Our target is a DUF2188 domain-containing protein from Halieaceae.

Target sequence: MEQEVYVIRNQQGAYWSKGKEWVDGRDPRQVARYRHRDEAVNTLVELSAKNVDLRGRIEAAPLGERGEPTLEPAPASAA

Starting antibody Fv, numbered sequentially along each chain: VH: QVQLVQSGAEVKKPGSSVKVSCKASGDNVLANLISWVRQAPGQGLEWMGGIIPIIDLINYAPKFQDTVTITADKSTNTVYMEMRSLRSEDTAVYYCASPPVKREDPKTREPWGQGTLVTVSS VL: QSALTQPASVSGSPGQSITISCTGTSSNIGGNKYISWYQQHPGKAPKLMIFDVSKRPSGVSNRFSGSKSGNTASLTISGLQVEDEADYYCSSSPSSDGPGVFGGGTKLTVL

Computed backbone of the complex, before any changes:
Amino acid sequence: MEQEVYVIRNQQGAYWSKGKEWVDGRDPRQVARYRHRDEAVNTLVELSAKNVDLRGRIEAAPLGERGEPTLEPAPASAA
Amino acid sequence: QVQLVQSGAEVKKPGSSVKVSCKASGDNVLANLISWVRQAPGQGLEWMGGIIPIIDLINYAPKFQDTVTITADKSTNTVYMEMRSLRSEDTAVYYCASPPVKREDPKTREPWGQGTLVTVSS
Amino acid sequence: QSALTQPASVSGSPGQSITISCTGTSSNIGGNKYISWYQQHPGKAPKLMIFDVSKRPSGVSNRFSGSKSGNTASLTISGLQVEDEADYYCSSSPSSDGPGVFGGGTKLTVL
Repeated sequence: MEQEVYVIRNQQGAYWSKGKEWVDGRDPRQVARYRHRDEAVNTLVELSAKNVDLRGRIEAAPLGERGEPTLEPAPASAA
Repeated sequence: QVQLVQSGAEVKKPGSSVKVSCKASGDNVLANLISWVRQAPGQGLEWMGGIIPIIDLINYAPKFQDTVTITADKSTNTVYMEMRSLRSEDTAVYYCASPPVKREDPKTREPWGQGTLVTVSS
Repeated sequence: QSALTQPASVSGSPGQSITISCTGTSSNIGGNKYISWYQQHPGKAPKLMIFDVSKRPSGVSNRFSGSKSGNTASLTISGLQVEDEADYYCSSSPSSDGPGVFGGGTKLTVL
């Protein structure tokens, strides 16, 4: 049973979203999530190649009772 | 094609440190995993650790975690492996290798550096 | 001690087929797709022959094939040639960015 997923955050703590933009993570359903860590790595490499200033990282996020990742919201100014 | 060129052979005393360089050239070299692998005389291959420079993602094999530091200089496309507290059993050829980031690419290749002999003796 | 077990040596005659085994666990072989095979001639760096269990890089002869059954990965070389005489290593990685583990190596002699 899967108990965690991987998400991508930038240097401001914002989350890479399914809509291909950075969001604050208050709605976890917006956040792109990856079952396998190497999927997240490949995506972060592609993002970093397009934006030399990106300092991204991959974080494991545990799944809550409803199957959504449990995320620490970024400051609203980070999005 | 990605090419990897390593620094020259080194002779070191026990207890000292060595820093081996691996200069990458070619397309998208900073996006590639650069691994360090060693081979003691007459022995097999041993993975030490690796780095993806563009995202600064670094992993070490547990055996080397306390004595090895892997770094990258993105301005020169160079990866370094530094090993501290050298012992005679650290005598080996040290290779860097760069498997492609996208394994599903039909032109998948894995360049290896030429190897750097590090001899540790008193 | 290698986490992946290979025979120390294997031999065959030109034109024959041989198989080199690589035995591990369910975590590093049985359930893992990132399994590779390397060829190393004396004094040379290793060369990737097989990746992802059974895929060949561009430029590698179709005489080389890879497979997996249970916790054992296999490299098969058909139509043996004298230049196939080399050391062969299997490798297992849990991810494309994670640590790799090599087998102890197998010396192939072509008689």

Every structure and binding outcome here comes from a model, and none is measured.

## Mutant 1: heavy I55→T

We begin in CDR-H2 with heavy I55→T. The starting antibody cannot be placed reliably on the target, so we cannot say what the isoleucine touches. After the mutation, predicted affinity is lower. The pose remains uncertain, and we keep the starting design as the parent sequence.

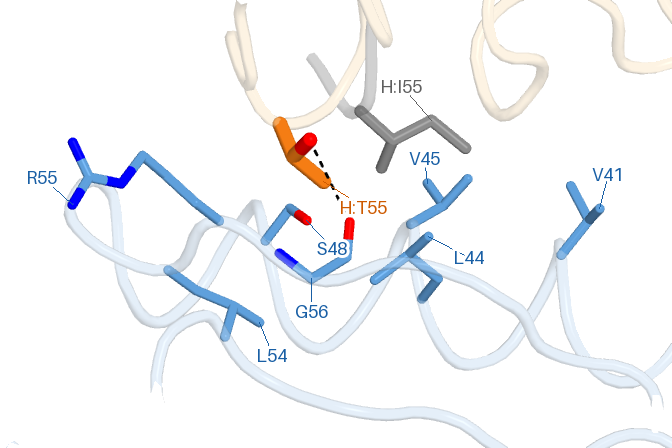
Heavy I55→T with target residues including V41, L44, V45 and S48; the old side chain is gray, the new one orange and the target's residues blue. Dashes in these pictures mark polar contacts in a single prediction; the text counts only contacts that most of the models share.

## Mutant 2: heavy I55→F

At the same position, heavy I55→F puts in an aromatic ring. This makes the antibody bind worse in the prediction. Again we have no trustworthy contacts to explain why, and the isoleucine stays.

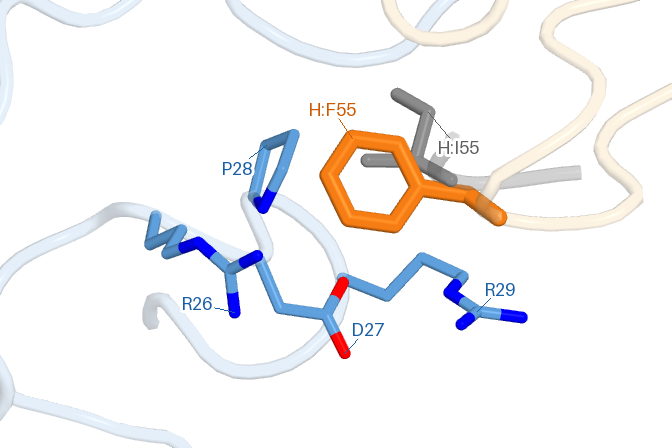
Heavy I55→F with target R26, D27, P28 and R29, the old binder overlaid on the new pose.

## Mutant 3: heavy I54→V

Next door, heavy I54→V trims a carbon from another isoleucine whose partners are unknown. Compared with the parent sequence, this mutant ranks lower for predicted binding. Its placement is unresolved too, so we set it aside unexplained.

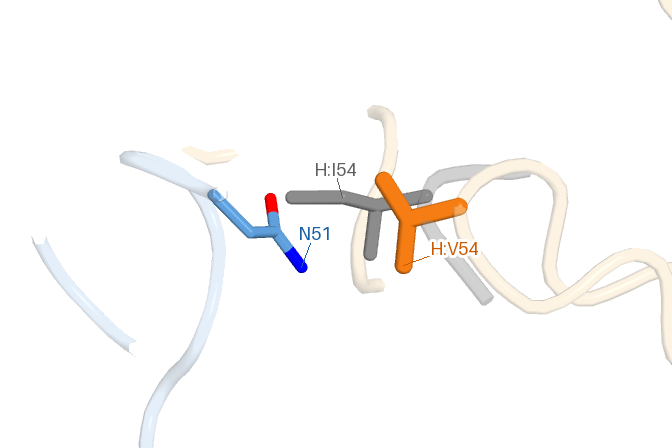
Heavy I54→V with target N51, the old binder overlaid on the new pose.

## Mutant 4: heavy I55→R

Heavy I55→R replaces the isoleucine, still without known contacts, with a long, positively charged side chain. The computed affinity falls. No dependable pose emerges to tell us why, and the parent sequence stands.

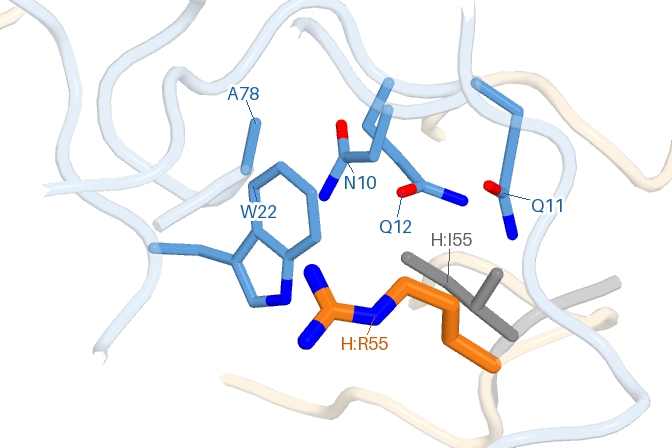
Heavy I55→R with target N10, Q11, Q12, W22 and A78, the old binder overlaid on the new pose.

## Mutant 5: heavy L57→Y/K102→R

Heavy L57→Y/K102→R alters CDR-H2 and CDR-H3 together, at residues whose partners we cannot yet assign. The pair is predicted to weaken binding. The pose is still unreliable and we cannot separate their effects, so neither goes forward.

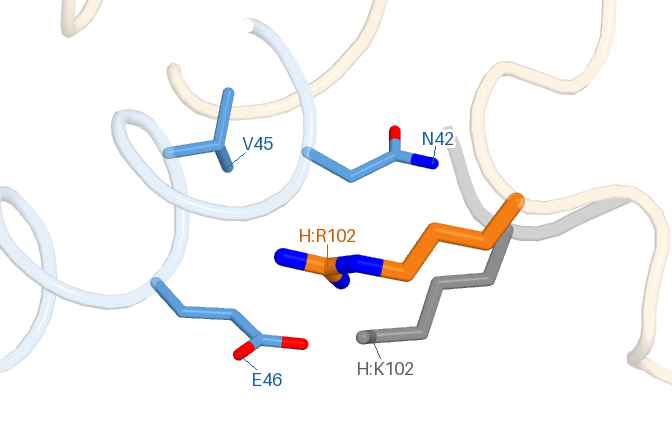
Heavy K102→R with target N42, V45 and E46.

## Mutant 6: light Y34→R

Now to CDR-L1, where light Y34→R swaps a tyrosine with no assignable contacts for arginine. This mutant ranks above the parent sequence for predicted binding.

We now have a credible pose, with light R34 forming a salt bridge to D38 on a target helix. Pairing these opposite charges probably helps anchor the antibody. This becomes our parent sequence.

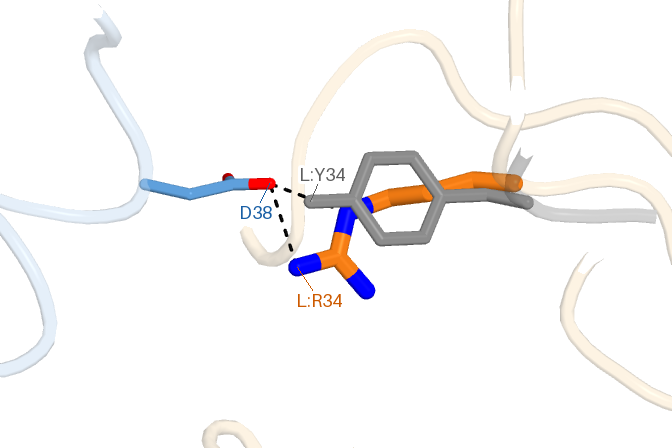
Light Y34→R with target D38.

## Mutant 7: heavy A31→K

In CDR-H1, heavy A31→K lengthens an alanine that only grazes target V45. Predicted affinity comes out about the same.

The lysine lays its hydrocarbon stem against V45 and forms a salt bridge with target E46. Perhaps the cost of desolvating and ordering a flexible, charged side chain offsets these contacts. We keep the alanine.

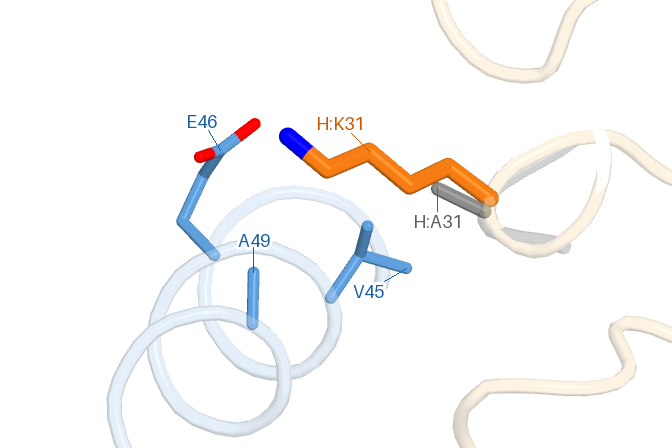
Heavy A31→K with target V45, E46 and A49.

## Mutant 8: heavy I55→L

Heavy I55→L moves the branch point of a side chain that now rests against target L44 and V45. The model has this mutant binding worse.

Leucine touches the same two residues, and light S95 and D97 even gain packing against target R37. The contacts don't explain the loss, and the parent sequence is unchanged.

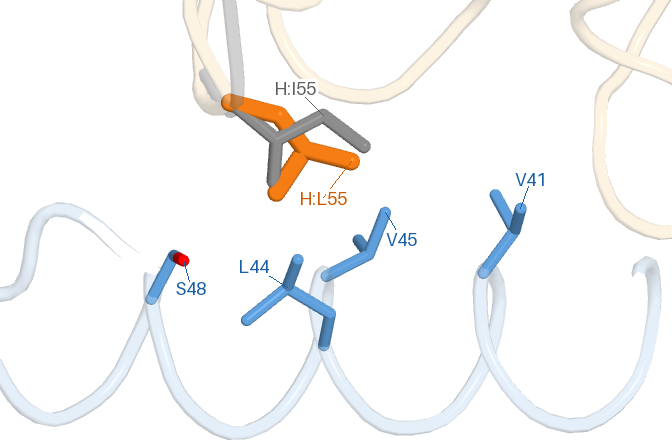
Heavy I55→L with target V41, L44, V45 and S48.

## Mutant 9: heavy I54→T

Heavy I54→T changes an isoleucine that nestles against target V45, S48 and A49. Against the parent sequence, the mutant ranks far lower for predicted binding.

The model can no longer place the antibody with confidence. Threonine is smaller and more polar, so it probably covers this largely nonpolar patch poorly. We retain heavy I54.

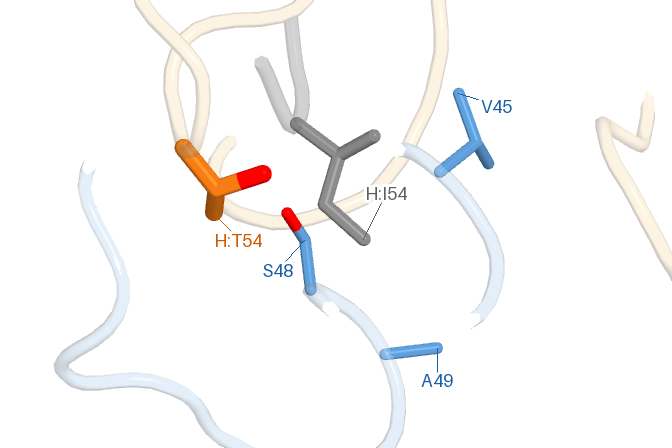
Heavy I54→T with target V45, S48 and A49.

## Mutant 10: light G98→E

In CDR-L3, light G98→E adds an acidic side chain where glycine makes no lasting contact with the target. After this mutation, predicted affinity is higher.

The glutamate only brushes target R37, while light S95 gains packing against that arginine. Attraction between the charges, or a less flexible loop, may be responsible. Light E98 joins the parent sequence.

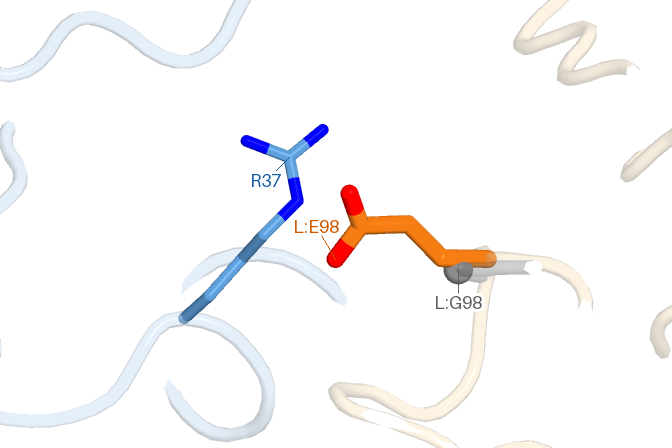
Light G98→E with target R37.

## Mutant 11: heavy A31→K

We return to heavy A31→K, with the alanine still just skimming target V45. This time the mutation makes the antibody bind better in the model.

The lysine again lies along V45 and pairs with target E46, so its contacts don't explain the different outcome. The background differs only by light E98, which suggests that a mutation's value can depend on the other chain. We carry heavy K31 forward.

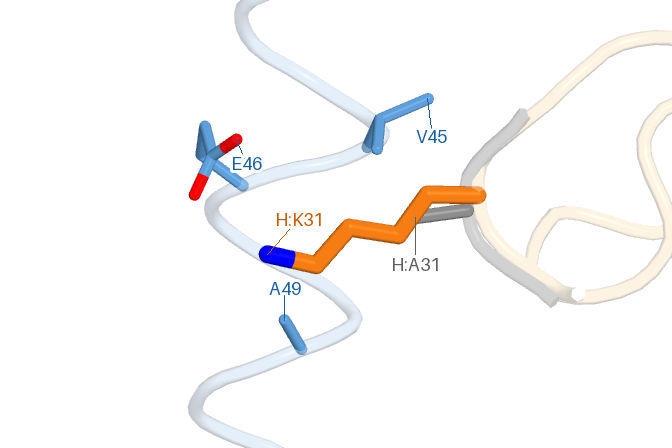
Heavy A31→K with target V45, E46 and A49.

## Mutant 12: heavy I54→Y

Heavy I54→Y puts an aromatic ring where isoleucine meets target V45, S48 and A49. The mutant ranks far below the parent sequence for computed binding.

Tyrosine keeps S48 and A49 but loses V45, and heavy K31 loses its salt bridge to target E46. The ring may be too bulky to sit flush. Since the smaller valine and threonine also fare worse, this spot seems to favor isoleucine's size and shape, and we keep it.

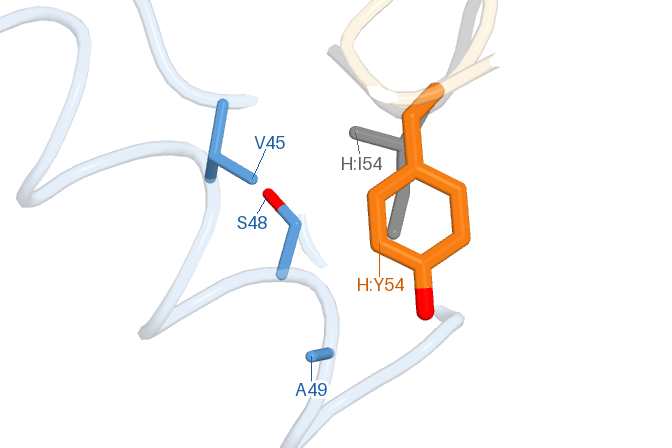
Heavy I54→Y with target V45, S48 and A49.

## Mutant 13: heavy V101→I

In CDR-H3, heavy V101→I enlarges a valine in glancing contact with target V41 and N42. The expected affinity is essentially unchanged.

Isoleucine touches both just as lightly, so the extra carbon apparently buries little additional surface. The valine stays.

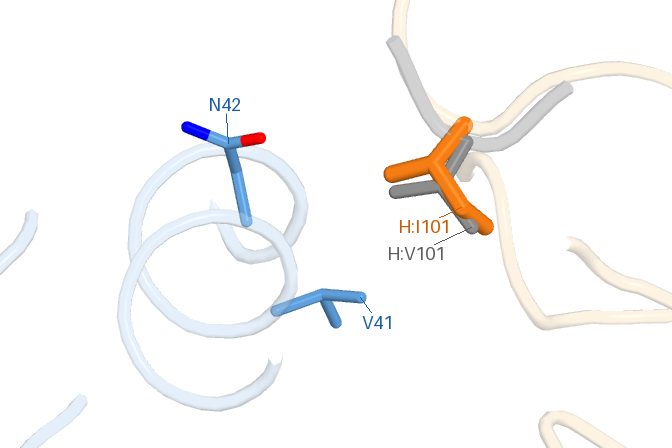
Heavy V101→I with target V41 and N42.

## Mutant 14: heavy I55→V

Heavy I55→V shortens the side chain lying against target L44 and V45. This is predicted to make binding weaker.

Valine still reaches both residues. It may fit them less closely, but the contacts show no clear cause. We stay with the parent sequence.

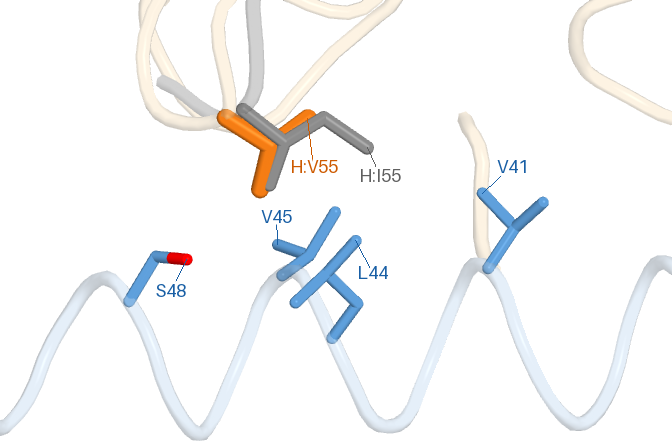
Heavy I55→V with target V41, L44, V45 and S48.

## Mutant 15: heavy I55→L

We revisit heavy I55→L, now with light E98 and heavy K31 present and the isoleucine still against target L44 and V45. The mutant ranks about level with the parent sequence for predicted binding.

Leucine preserves both contacts. Heavy V101 settles against target V41 and N42, and light D97 is no longer close to the like-charged target D38. These shifts look helpful but bring no clear predicted gain, so we don't adopt the leucine.

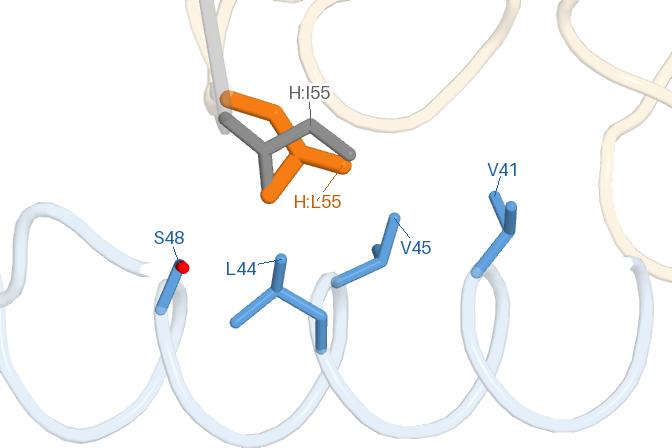
Heavy I55→L with target V41, L44, V45 and S48.

## Mutant 16: heavy I55→T/P106→A

Heavy I55→T/P106→A changes both the isoleucine against target L44 and V45 and a CDR-H3 proline that has no persistent target contact. With the pair in place, predicted affinity rises.

Threonine keeps both contacts, and alanine stays clear of the target. Elsewhere, heavy L57 gains packing against target V41 and L44, light E98 forms a salt bridge with target R37, and the repulsive approach of light D97 to target D38 disappears.

The antibody may be seating itself differently, but we cannot credit either mutation alone. Heavy I55→T by itself lowers predicted binding in the starting design, a different background, and P106→A is never tested separately. We keep both.

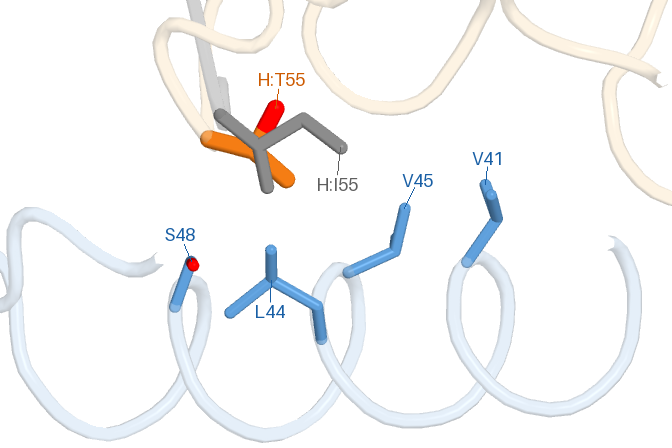
Heavy I55→T with target V41, L44, V45 and S48.

## What this target wants from a binder

The best design overall carries heavy A31→K/I55→T/P106→A and light Y34→R/G98→E. It ranks far above the start for predicted binding, and its interface is modelled with confidence.

Final sequence: VH: QVQLVQSGAEVKKPGSSVKVSCKASGDNVLKNLISWVRQAPGQGLEWMGGIIPITDLINYAPKFQDTVTITADKSTNTVYMEMRSLRSEDTAVYYCASPPVKREDAKTREPWGQGTLVTVSS VL: QSALTQPASVSGSPGQSITISCTGTSSNIGGNKRISWYQQHPGKAPKLMIFDVSKRPSGVSNRFSGSKSGNTASLTISGLQVEDEADYYCSSSPSSDEPGVFGGGTKLTVL

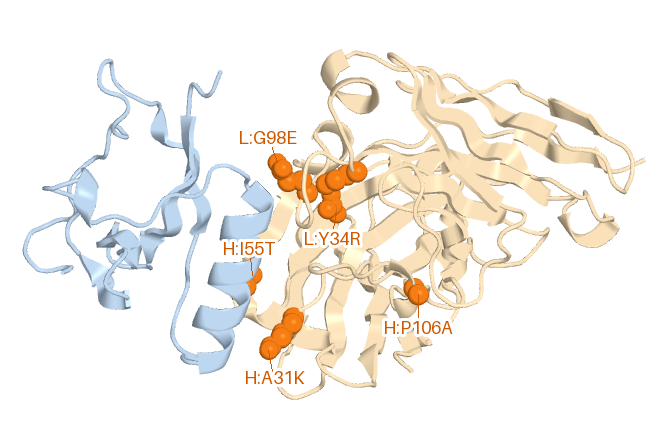
The whole final complex, with the target pale blue, the binder pale orange and side chains that differ from the start as orange spheres.

The predictions favor covering the target's helical face with close packing flanked by complementary charges. On the light chain, that means a positive R34 for target D38, which light S96 also hydrogen-bonds. Acidic light D97 and E98 form salt bridges with target R37, while light S95 lies against that arginine and D97 against target V41. On the heavy chain, K31 supplies a long stem for target V45 and a positive tip for target E46.

In the nonpolar middle, the predictions favor isoleucine at heavy 54, against target V45, S48 and A49, with heavy L57 covering target V41 and L44. Heavy 55 meets target L44 and V45, and its preference seems to depend on context: isoleucine is not bettered by any single mutation tried, yet threonine with heavy A106 comes out ahead.

The predictions argue against smaller, polar or bulky replacements at heavy 54, and against valine, phenylalanine or arginine at heavy 55 in the backgrounds tested. They also caution us that extra contacts do not always mean stronger modelled binding, and that a neutral mutation can be worth trying again once the parent sequence changes.